Mutating a Minibinder Against a Grass Agenet Domain Protein

The target was an Agenet domain-containing protein from the grass family, Poaceae, and the sequence used may represent a single domain of it. The binding site combined short stretches of strand, a small piece of helix and several loops. The binder was a 94-residue miniprotein that faced this site mainly with three strands.

Target sequence: MDLILPVKVGDAIETRSFDRGYRGAWFRGKLTDMCIRDGHLECQVEYIDYPDEKRRWNRLYKVPPKCRNQKAGQNREIMLRPPFPQWCWENDIPEHWPQMDVVAVVSSPWKVGDLIDWWYKDCFWTGKIIELLGEDKVKIICPEKPIGEGGCWAADTKDLRPALDWPLLKGWTAPLSQAF

Starting binder: SKSSLRYIFVFEIELSGGNVAYLIIAFAENDDGEKALSIDVLYEDDVDYAELAEELENIVPEIIEAIKEFGLPEFIEEFLERLEEIIERLREEQ

A model of the two together, with the target as the first chain:
Amino acid sequence: MDLILPVKVGDAIETRSFDRGYRGAWFRGKLTDMCIRDGHLECQVEYIDYPDEKRRWNRLYKVPPKCRNQKAGQNREIMLRPPFPQWCWENDIPEHWPQMDVVAVVSSPWKVGDLIDWWYKDCFWTGKIIELLGEDKVKIICPEKPIGEGGCWAADTKDLRPALDWPLLKGWTAPLSQAF
Amino acid sequence: SKSSLRYIFVFEIELSGGNVAYLIIAFAENDDGEKALSIDVLYEDDVDYAELAEELENIVPEIIEAIKEFGLPEFIEEFLERLEEIIERLREEQ
């Protein structure tokens, strides 16, 4: 009994939704409230990049879409996580890190097969690089429905970050490449 | 009805094969003294559900002691009812 939730009211956070149109994206926000409704933890988030979005109560733990089609063992996943950690290219590691948690060092350059989050339309879409299109551009694919919203897009490399997961309460981890 | 959170307990459950699960228990109370409880179990995709159900039963005494130590004995009956529902679902699923 030495674990705590990774977020508390007042924290900057990232949040996601399993609603149609939003699957596979992480949104920047602030955790503004938590409560118990009908026997479940619920959260209210203020979206930094969508200031007109109404604040709603949403469950903190939800069954992901892929598991809803399964007969047994409905896993729950957390719908909030801490702000995305610092990351850098392996060739850009500072000689003296600030007093901070550094979770990811990424091999330069981006390459086919890399799992990334793509900043597009004010949120981060998780995807995989499937083609290099030039010095500053790559082609990415997003997971098909119901895991993501699907599609294949040209992305500027400046809009990419490495994809990371926060499975259960284990903290930041590299995602499995087979998830796509 | 909304309630302000008072306590959150997290129990880590070790399972075979290096798998883990977490039992998360939250307690809330509103200004009128009305109380609420939430229980969530988080686990990896490949856990043995029968093993998880058994391990959840095994930690119940420890959880009851924690509830008592934090001055929340009135929640014990609801906790047991809710946990038994979770355990039953795990045993029915394969």
């Amino acid at each position: 009994m030495d674990l705590i939730l990774p977020v508390k009211v007042g924290d900057a956070i990232e949040t996601r939704s399993f609603d149609r149109g939003y699957r596979g994206a992480w949104f920047r926000g602030k955790l503004t409230d938590m409560c118990i409704r009908d026997g479940h933890l619920e959260c209210q988030v203020e979206y930094i990049d969508y200031p007109d979005e109404k604040r709603r109560w949403n469950r903190l733990y939800k069954v992901p879409p892929k598991c809803r089609n399964q007969k047994a063992g409905q896993n729950r996943e957390i719908m909030l996580r801490p702000p995305f950690p610092q990351w850098c290219w392996e060739n850009d590691i500072p000689e003296h890190w600030p007093q901070m948690d550094v979770v990811a060092v990424v091999s330069s350059p981006w390459k086919v097969g890399d799992l990334i989050d793509w900043w597009y339309k004010d949120c981060f879409w998780t995807g995989k690089i499937i083609e290099l299109l030039g010095e500053d551009k790559v082609k990415i694919i997003c997971p098909e429905k119901p895991i993501g919203e699907g599609g294949c897009w040209a992305a500027d490399t400046k809009d990419l970050r490495p994809a990371l997961d926060w499975p259960l309460l284990k903290g930041w981890t590299a995602p499995l490449s087979q998830a796509f | 009805s909304k309630s302000s959170l008072r306590y959150i307990f997290v129990f880590e459950i070790e399972l075979s094969g290096g798998n883990v699960a977490y039992l998360i228990i939250a307690f809330a109370e509103n200004d009128d003294g009305e109380k609420a409880l939430s229980i969530d179990v988080l686990y990896e995709d490949d856990v043995d559900y029968a093993e998880l159900a058994e391990e959840l039963e095994n930690i119940v005494p420890e959880i009851i002691e924690a509830i008592k130590e934090f001055g929340l004995p009135e929640f014990i009956e609801e906790f047991l009812e809710r946990l038994e529902e979770i355990i039953e679902r795990l045993r029915e699923e394969q």

All structures and binding outcomes described here were computed, and none was measured. Each mutant was built on the best design so far, called the template, and compared with it.

The first mutant was V41L/R89E/E93A. Val41, in the binder's third strand, had no steady contact with the target. In the second helix, Arg89 lay near the target's likewise positive Arg76, and Glu93 rested on the target's Ala72. Modelled in complex, the mutant appeared to be a stronger binder, and it became the template. None of the new side chains held a steady contact, although the binder's Asp40 gained a hydrogen bond to the target's His40. Relief of charge repulsion may have helped, but the three mutations could not be credited separately.

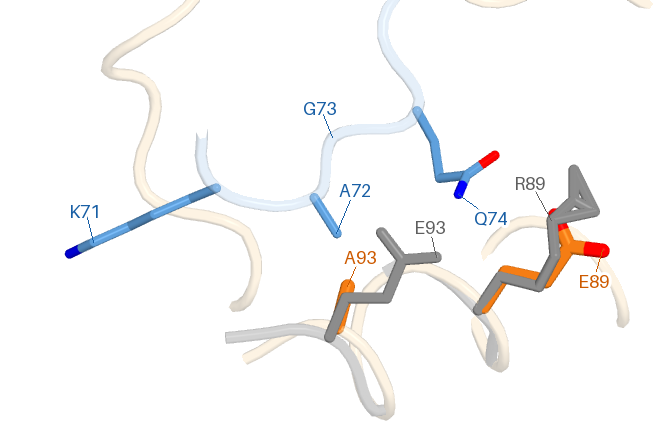
R89E and E93A near target Lys71, Ala72, Gly73 and Gln74, with old side chains in gray, new ones in orange and target residues in blue. Each close-up shows one of several predicted models, with close polar atoms joined by dashes; the text follows the consensus of the predictions, so the two can differ.

L42S changed a third-strand leucine that lay against the target's Tyr61 and Arg76. According to the prediction, this mutant bound better than the template, and it was carried forward. Ser42 still touched Tyr61 and now hydrogen-bonded to the backbone of Arg76, as did the backbone of the binder's Leu41. The binder's Asp45 traded a hydrogen bond with target Asn75 for a salt bridge with target Lys66. A small polar side chain probably let the strand settle close enough to pair with the target's loop.

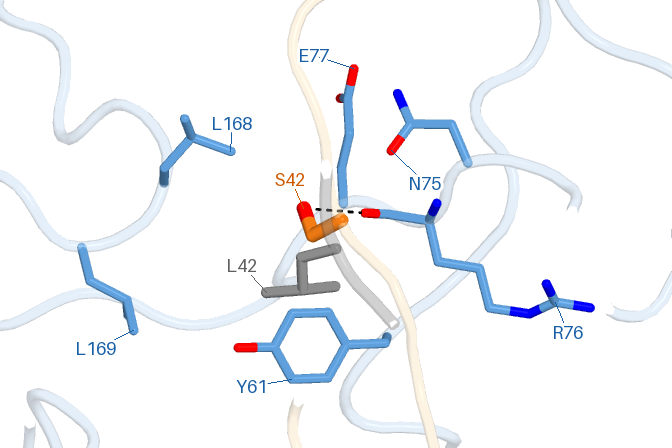
L42S with target Tyr61, Asn75, Arg76 and Glu77.

In L5R/A28N/E89F, the first-strand Leu5 had been nestled against the target's Met34, Ile36 and Leu41. Ala28, in the second strand, touched target Ile36, and Glu89 only grazed target Ala72. The complex was predicted to form far less readily, so the template stayed. No reliable binding arrangement emerged. Placing charged and polar groups on a hydrophobic patch was a plausible cause, since they must shed water without finding a partner, but no single mutation could be blamed.

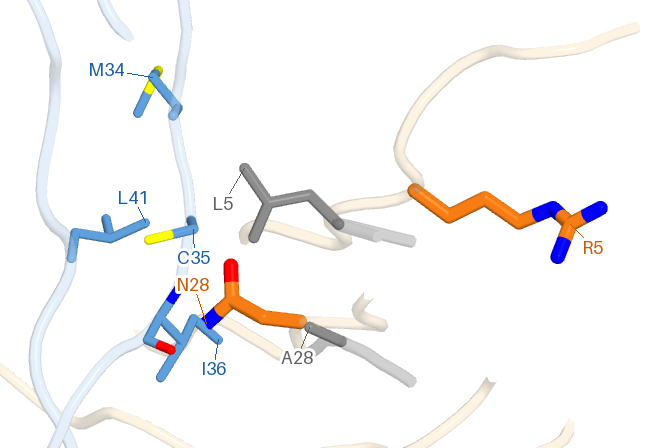
L5R and A28N, laid onto the template's pose, with target Met34, Cys35, Ile36 and Leu41.

K2E/F27D/D40W altered one residue in each strand. Lys2 formed a salt bridge with target Asp33 and touched Cys35, Phe27 brushed target Ile36, and Asp40 hydrogen-bonded to target His40 while resting on Tyr61. With these mutations installed, the binder was expected to be far inferior, and they were dropped. The model could not place it on the target with confidence. Charge reversal beside Asp33, an acid replacing a hydrophobic strand residue, and a bulky ring replacing a hydrogen-bonding aspartate could each have contributed.

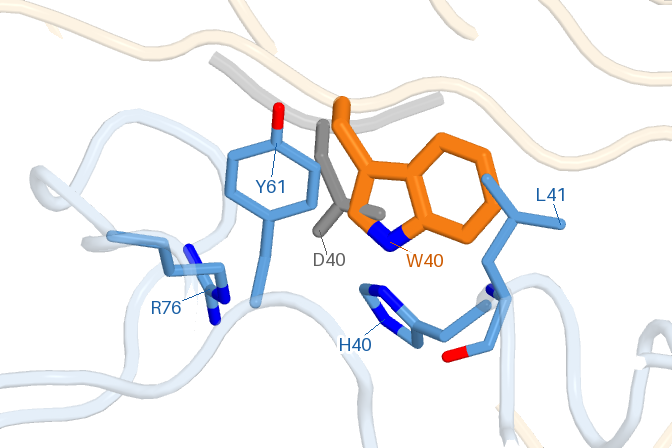
D40W, laid onto the template's pose, with target His40, Leu41, Tyr61 and Arg76.

I8A shortened a first-strand side chain that sat on the target's Leu5. The computed consequence for complex formation was a loss, and Ile8 was kept. Ala8 only skimmed the target's Leu3, Ile4 and Leu5. Despite new contacts elsewhere, the binder's own Leu5 came away from target Met34, Ile36 and Leu41. The larger isoleucine seemed to fill hydrophobic space and help hold this strand in place.

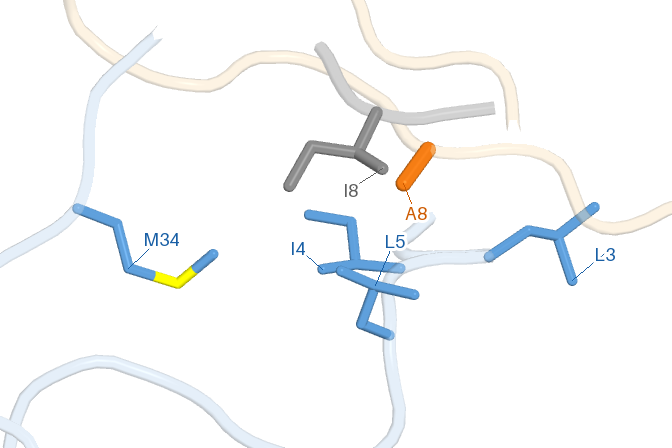
I8A with target Leu3, Ile4, Leu5 and Met34.

R6L/Y22L replaced Arg6, a first-strand residue with no lasting target contact, and Tyr22, a second-strand residue lying on the target's Leu3, Leu168 and Leu169. The predicted effect on binding was favorable, and this mutant became the template. Leu6 took over the target's Met34, Ile36 and Leu41 from the binder's Leu5, while Leu22 kept Leu168 and Leu169. The binder's Ile8 and Ser38 also reached target Leu41. Both new leucines met hydrophobic surfaces that should suit them, though their individual shares were unresolved.

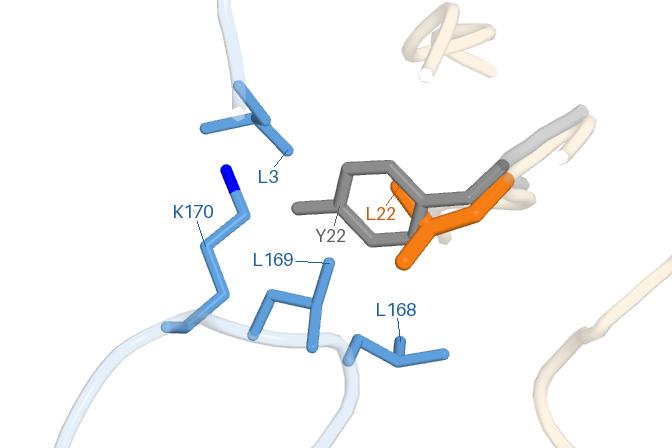
Y22L with target Leu3, Leu168, Leu169 and Lys170.

A26L enlarged a second-strand alanine that fitted against the target's Ile36 and Leu41. In the model this mutant was a much weaker binder, and it was set aside. It found no dependable position on the target. Leucine matched the chemistry of the patch, so size was the likely problem: the surfaces apparently met too closely here to admit much more than a methyl group.

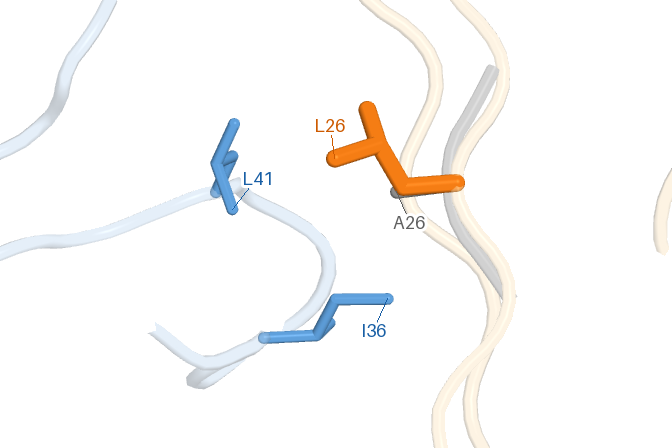
A26L, shown with target Ile36 and Leu41.

E12P replaced a first-strand glutamate that touched the target's Leu3. The prediction had it binding worse than the template, which was retained. Pro12 kept Leu3 and added target Leu169, and the binder's Val10 gained target Leu5, so the contacts did not explain the decline. Proline lacks a backbone amide hydrogen and may have disturbed the strand.

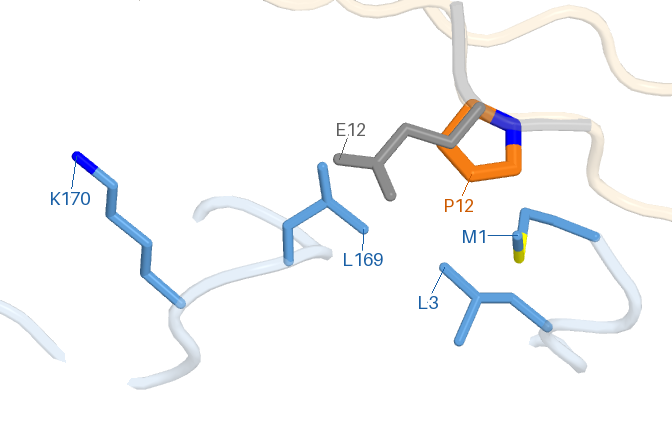
E12P with target Met1, Leu3, Leu169 and Lys170.

F9L/E12D changed the same glutamate along with nearby Phe9, which made only glancing contact with the target's Met1. The complex was expected to form about as readily as before, and the template was unchanged. Leu9 held no steady contact, while Asp12 still touched target Leu3 but lay near the similarly charged target Asp2. The binder's Val20 picked up target Lys170, its Ile8 left target Leu41, and its Arg82 lost a hydrogen bond to target Gly39. These conservative mutations seemed to be tolerated without offering any net advantage.

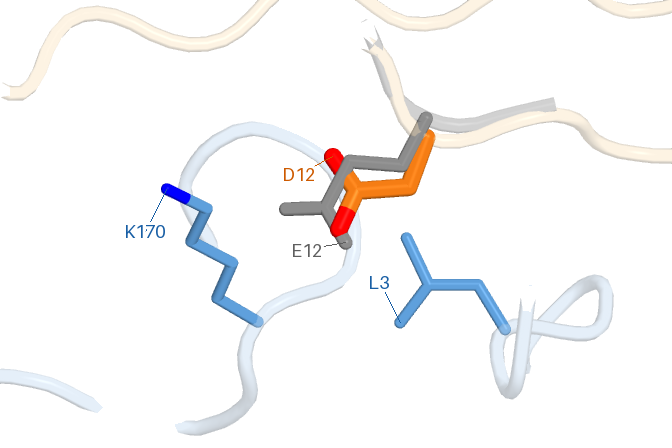
E12D with target Leu3 and Lys170.

S38H put a ring in place of a third-strand serine tucked against the target's Ile36, His40 and Leu41. With histidine installed, the binder was predicted to be greatly inferior, and Ser38 stayed. His38 kept all three neighbors and added a hydrogen bond to the backbone of target Gly39. The binder's N-terminus made new contacts, but its Leu6 left target Met34, Ile36 and Leu41. The ring probably crowded a tight spot, at a cost that an extra hydrogen bond could not repay.

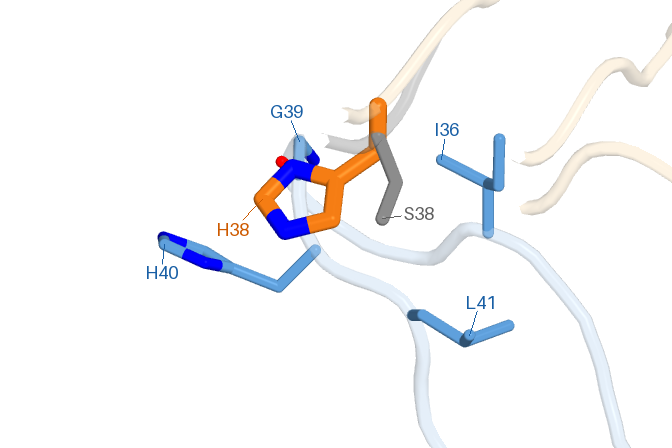
S38H with target Ile36, Gly39, His40 and Leu41.

A28P changed the second-strand alanine that met the target's Ile36. The modelled consequence was a large loss in complex formation, and the mutation was discarded. No trustworthy complex was obtained. Proline may have distorted the strand, and together with the earlier mutant carrying Asn28, the result suggested that this close contact suited a small, simple side chain.

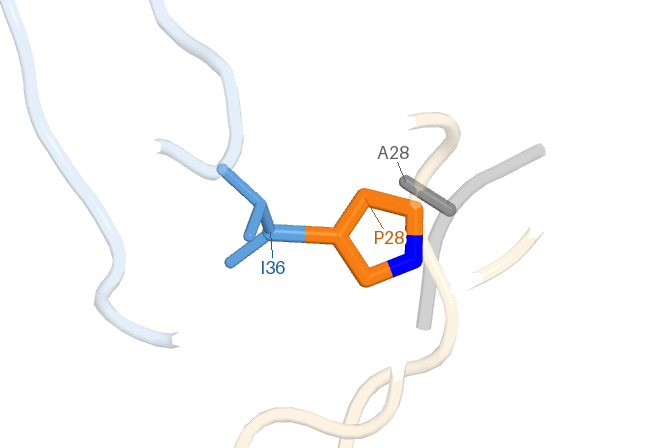
A28P with target Ile36.

Y49P replaced a tyrosine in the binder's first helix that leaned on the target's Ala72. Its computed effect on binding was essentially nil, so the template stood. Pro49 made no steady contact, and the binder's Ile8 and Ala93 lost touch with target Leu41 and Lys71, respectively. The tyrosine contact was apparently peripheral, and a position near the start of a helix can often accept proline.

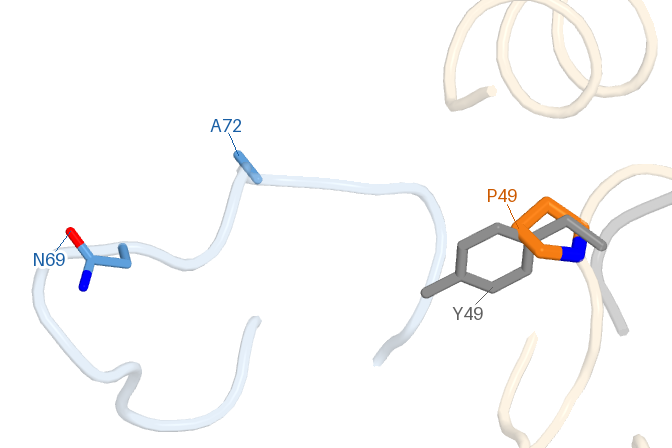
Y49P with target Asn69 and Ala72.

A26G/L41R removed the methyl group that met the target's Ile36 and Leu41, and changed the binder's Leu41, whose backbone paired with target Arg76. The modelled mutant appeared to be a weaker binder and was not kept. The binder shifted on the target, with its Leu5 displacing its Leu6 on the hydrophobic patch. Gly26 scarcely reached Ile36, and Arg41 preserved the backbone bond but brought positive charge close to Arg76. Lost packing, repulsion or both could have been responsible.

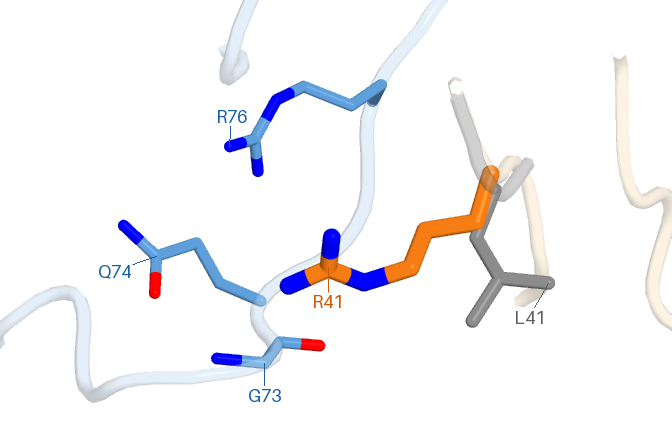
L41R with target Gly73, Gln74 and Arg76.

A26L/F27A/Y43S again changed Ala26 on the hydrophobic patch, along with Phe27, which lightly touched target Ile36. The third-strand Tyr43 lay against target Asn75 and made hydrogen bonds with it involving both backbones. By prediction, this mutant bound far worse than the template, which remained in place. It had no convincing docked structure. A26L had produced a similar result alone, so little could be learned about the other two mutations.

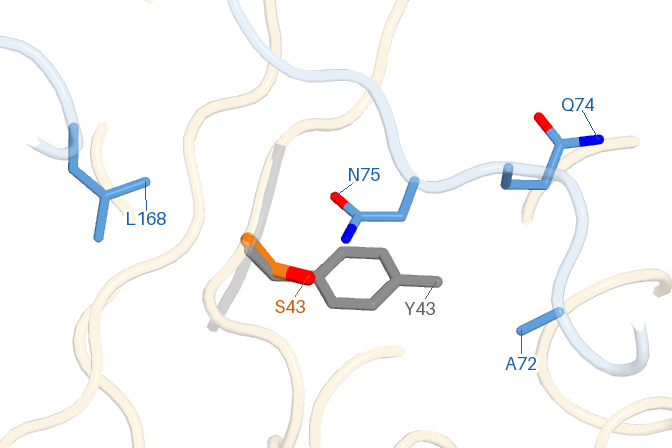
Y43S, laid onto the template's pose, with target Ala72, Gln74, Asn75 and Leu168.

L37V trimmed a third-strand leucine that only grazed the target's Ile36 and Gly39. The complex was predicted to form more readily, and the mutation was adopted. Val37 touched the same residues just as lightly, so its own contacts did not account for the gain. The binder's Leu6 left the hydrophobic patch, its Leu5 settled on target Met34 and Cys35, and its Lys2 reached target Trp57. Valine favors strand conformations and may have acted indirectly through the sheet.

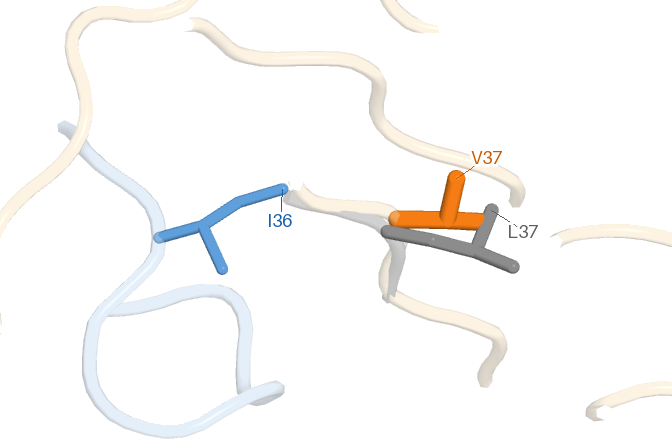
L37V with target Ile36.

That mutant was the best design overall and was predicted to bind far better than the starting binder, with a confidently modelled interface. It carried R6L/Y22L/L37V/V41L/L42S/R89E/E93A.

Final binder: SKSSLLYIFVFEIELSGGNVALLIIAFAENDDGEKAVSIDLSYEDDVDYAELAEELENIVPEIIEAIKEFGLPEFIEEFLERLEEIIEELREAQ

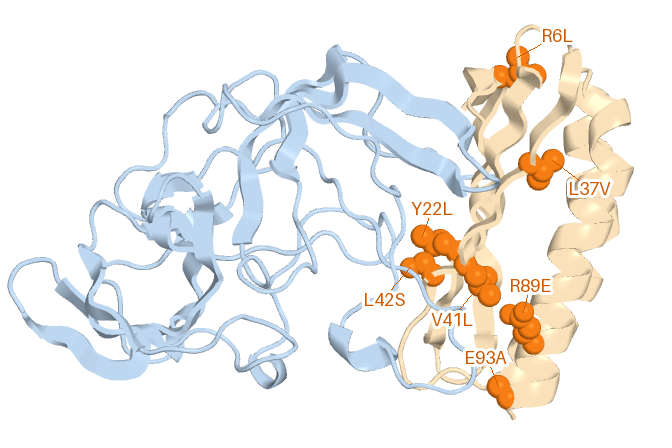
The whole final complex, with the target in pale blue, the binder in pale orange and side chains that differ from the start as orange spheres.

The predictions favored a binder that covered the target's Met34, Ile36 and Leu41 with a first-strand leucine, at position 5 in the final design, and fitted closely around Ile36 with small residues: Ala26, Ala28 and Ser38. They also favored a full-sized hydrophobic side chain such as Ile8 against the target's Leu5, while the binder's Val10, Val20 and Leu22 covered the surface around target Leu168 and Leu169.

Along the target's Asn75 and Arg76, the models preferred close backbone hydrogen bonding through binder positions 41 to 43, with a small polar serine at 42. The final model added salt bridges from the binder's Lys2, Glu12 and Asp45 to the target's Asp33, Lys170 and Lys66, respectively. The predictions argued against bulk at binder positions 26 and 38, loss of bulk at 8, and proline at strand positions 12 and 28. Less certainly, because those mutations came in groups, they disfavored polar or charged groups on the hydrophobic patch and positive charge beside the target's Arg76.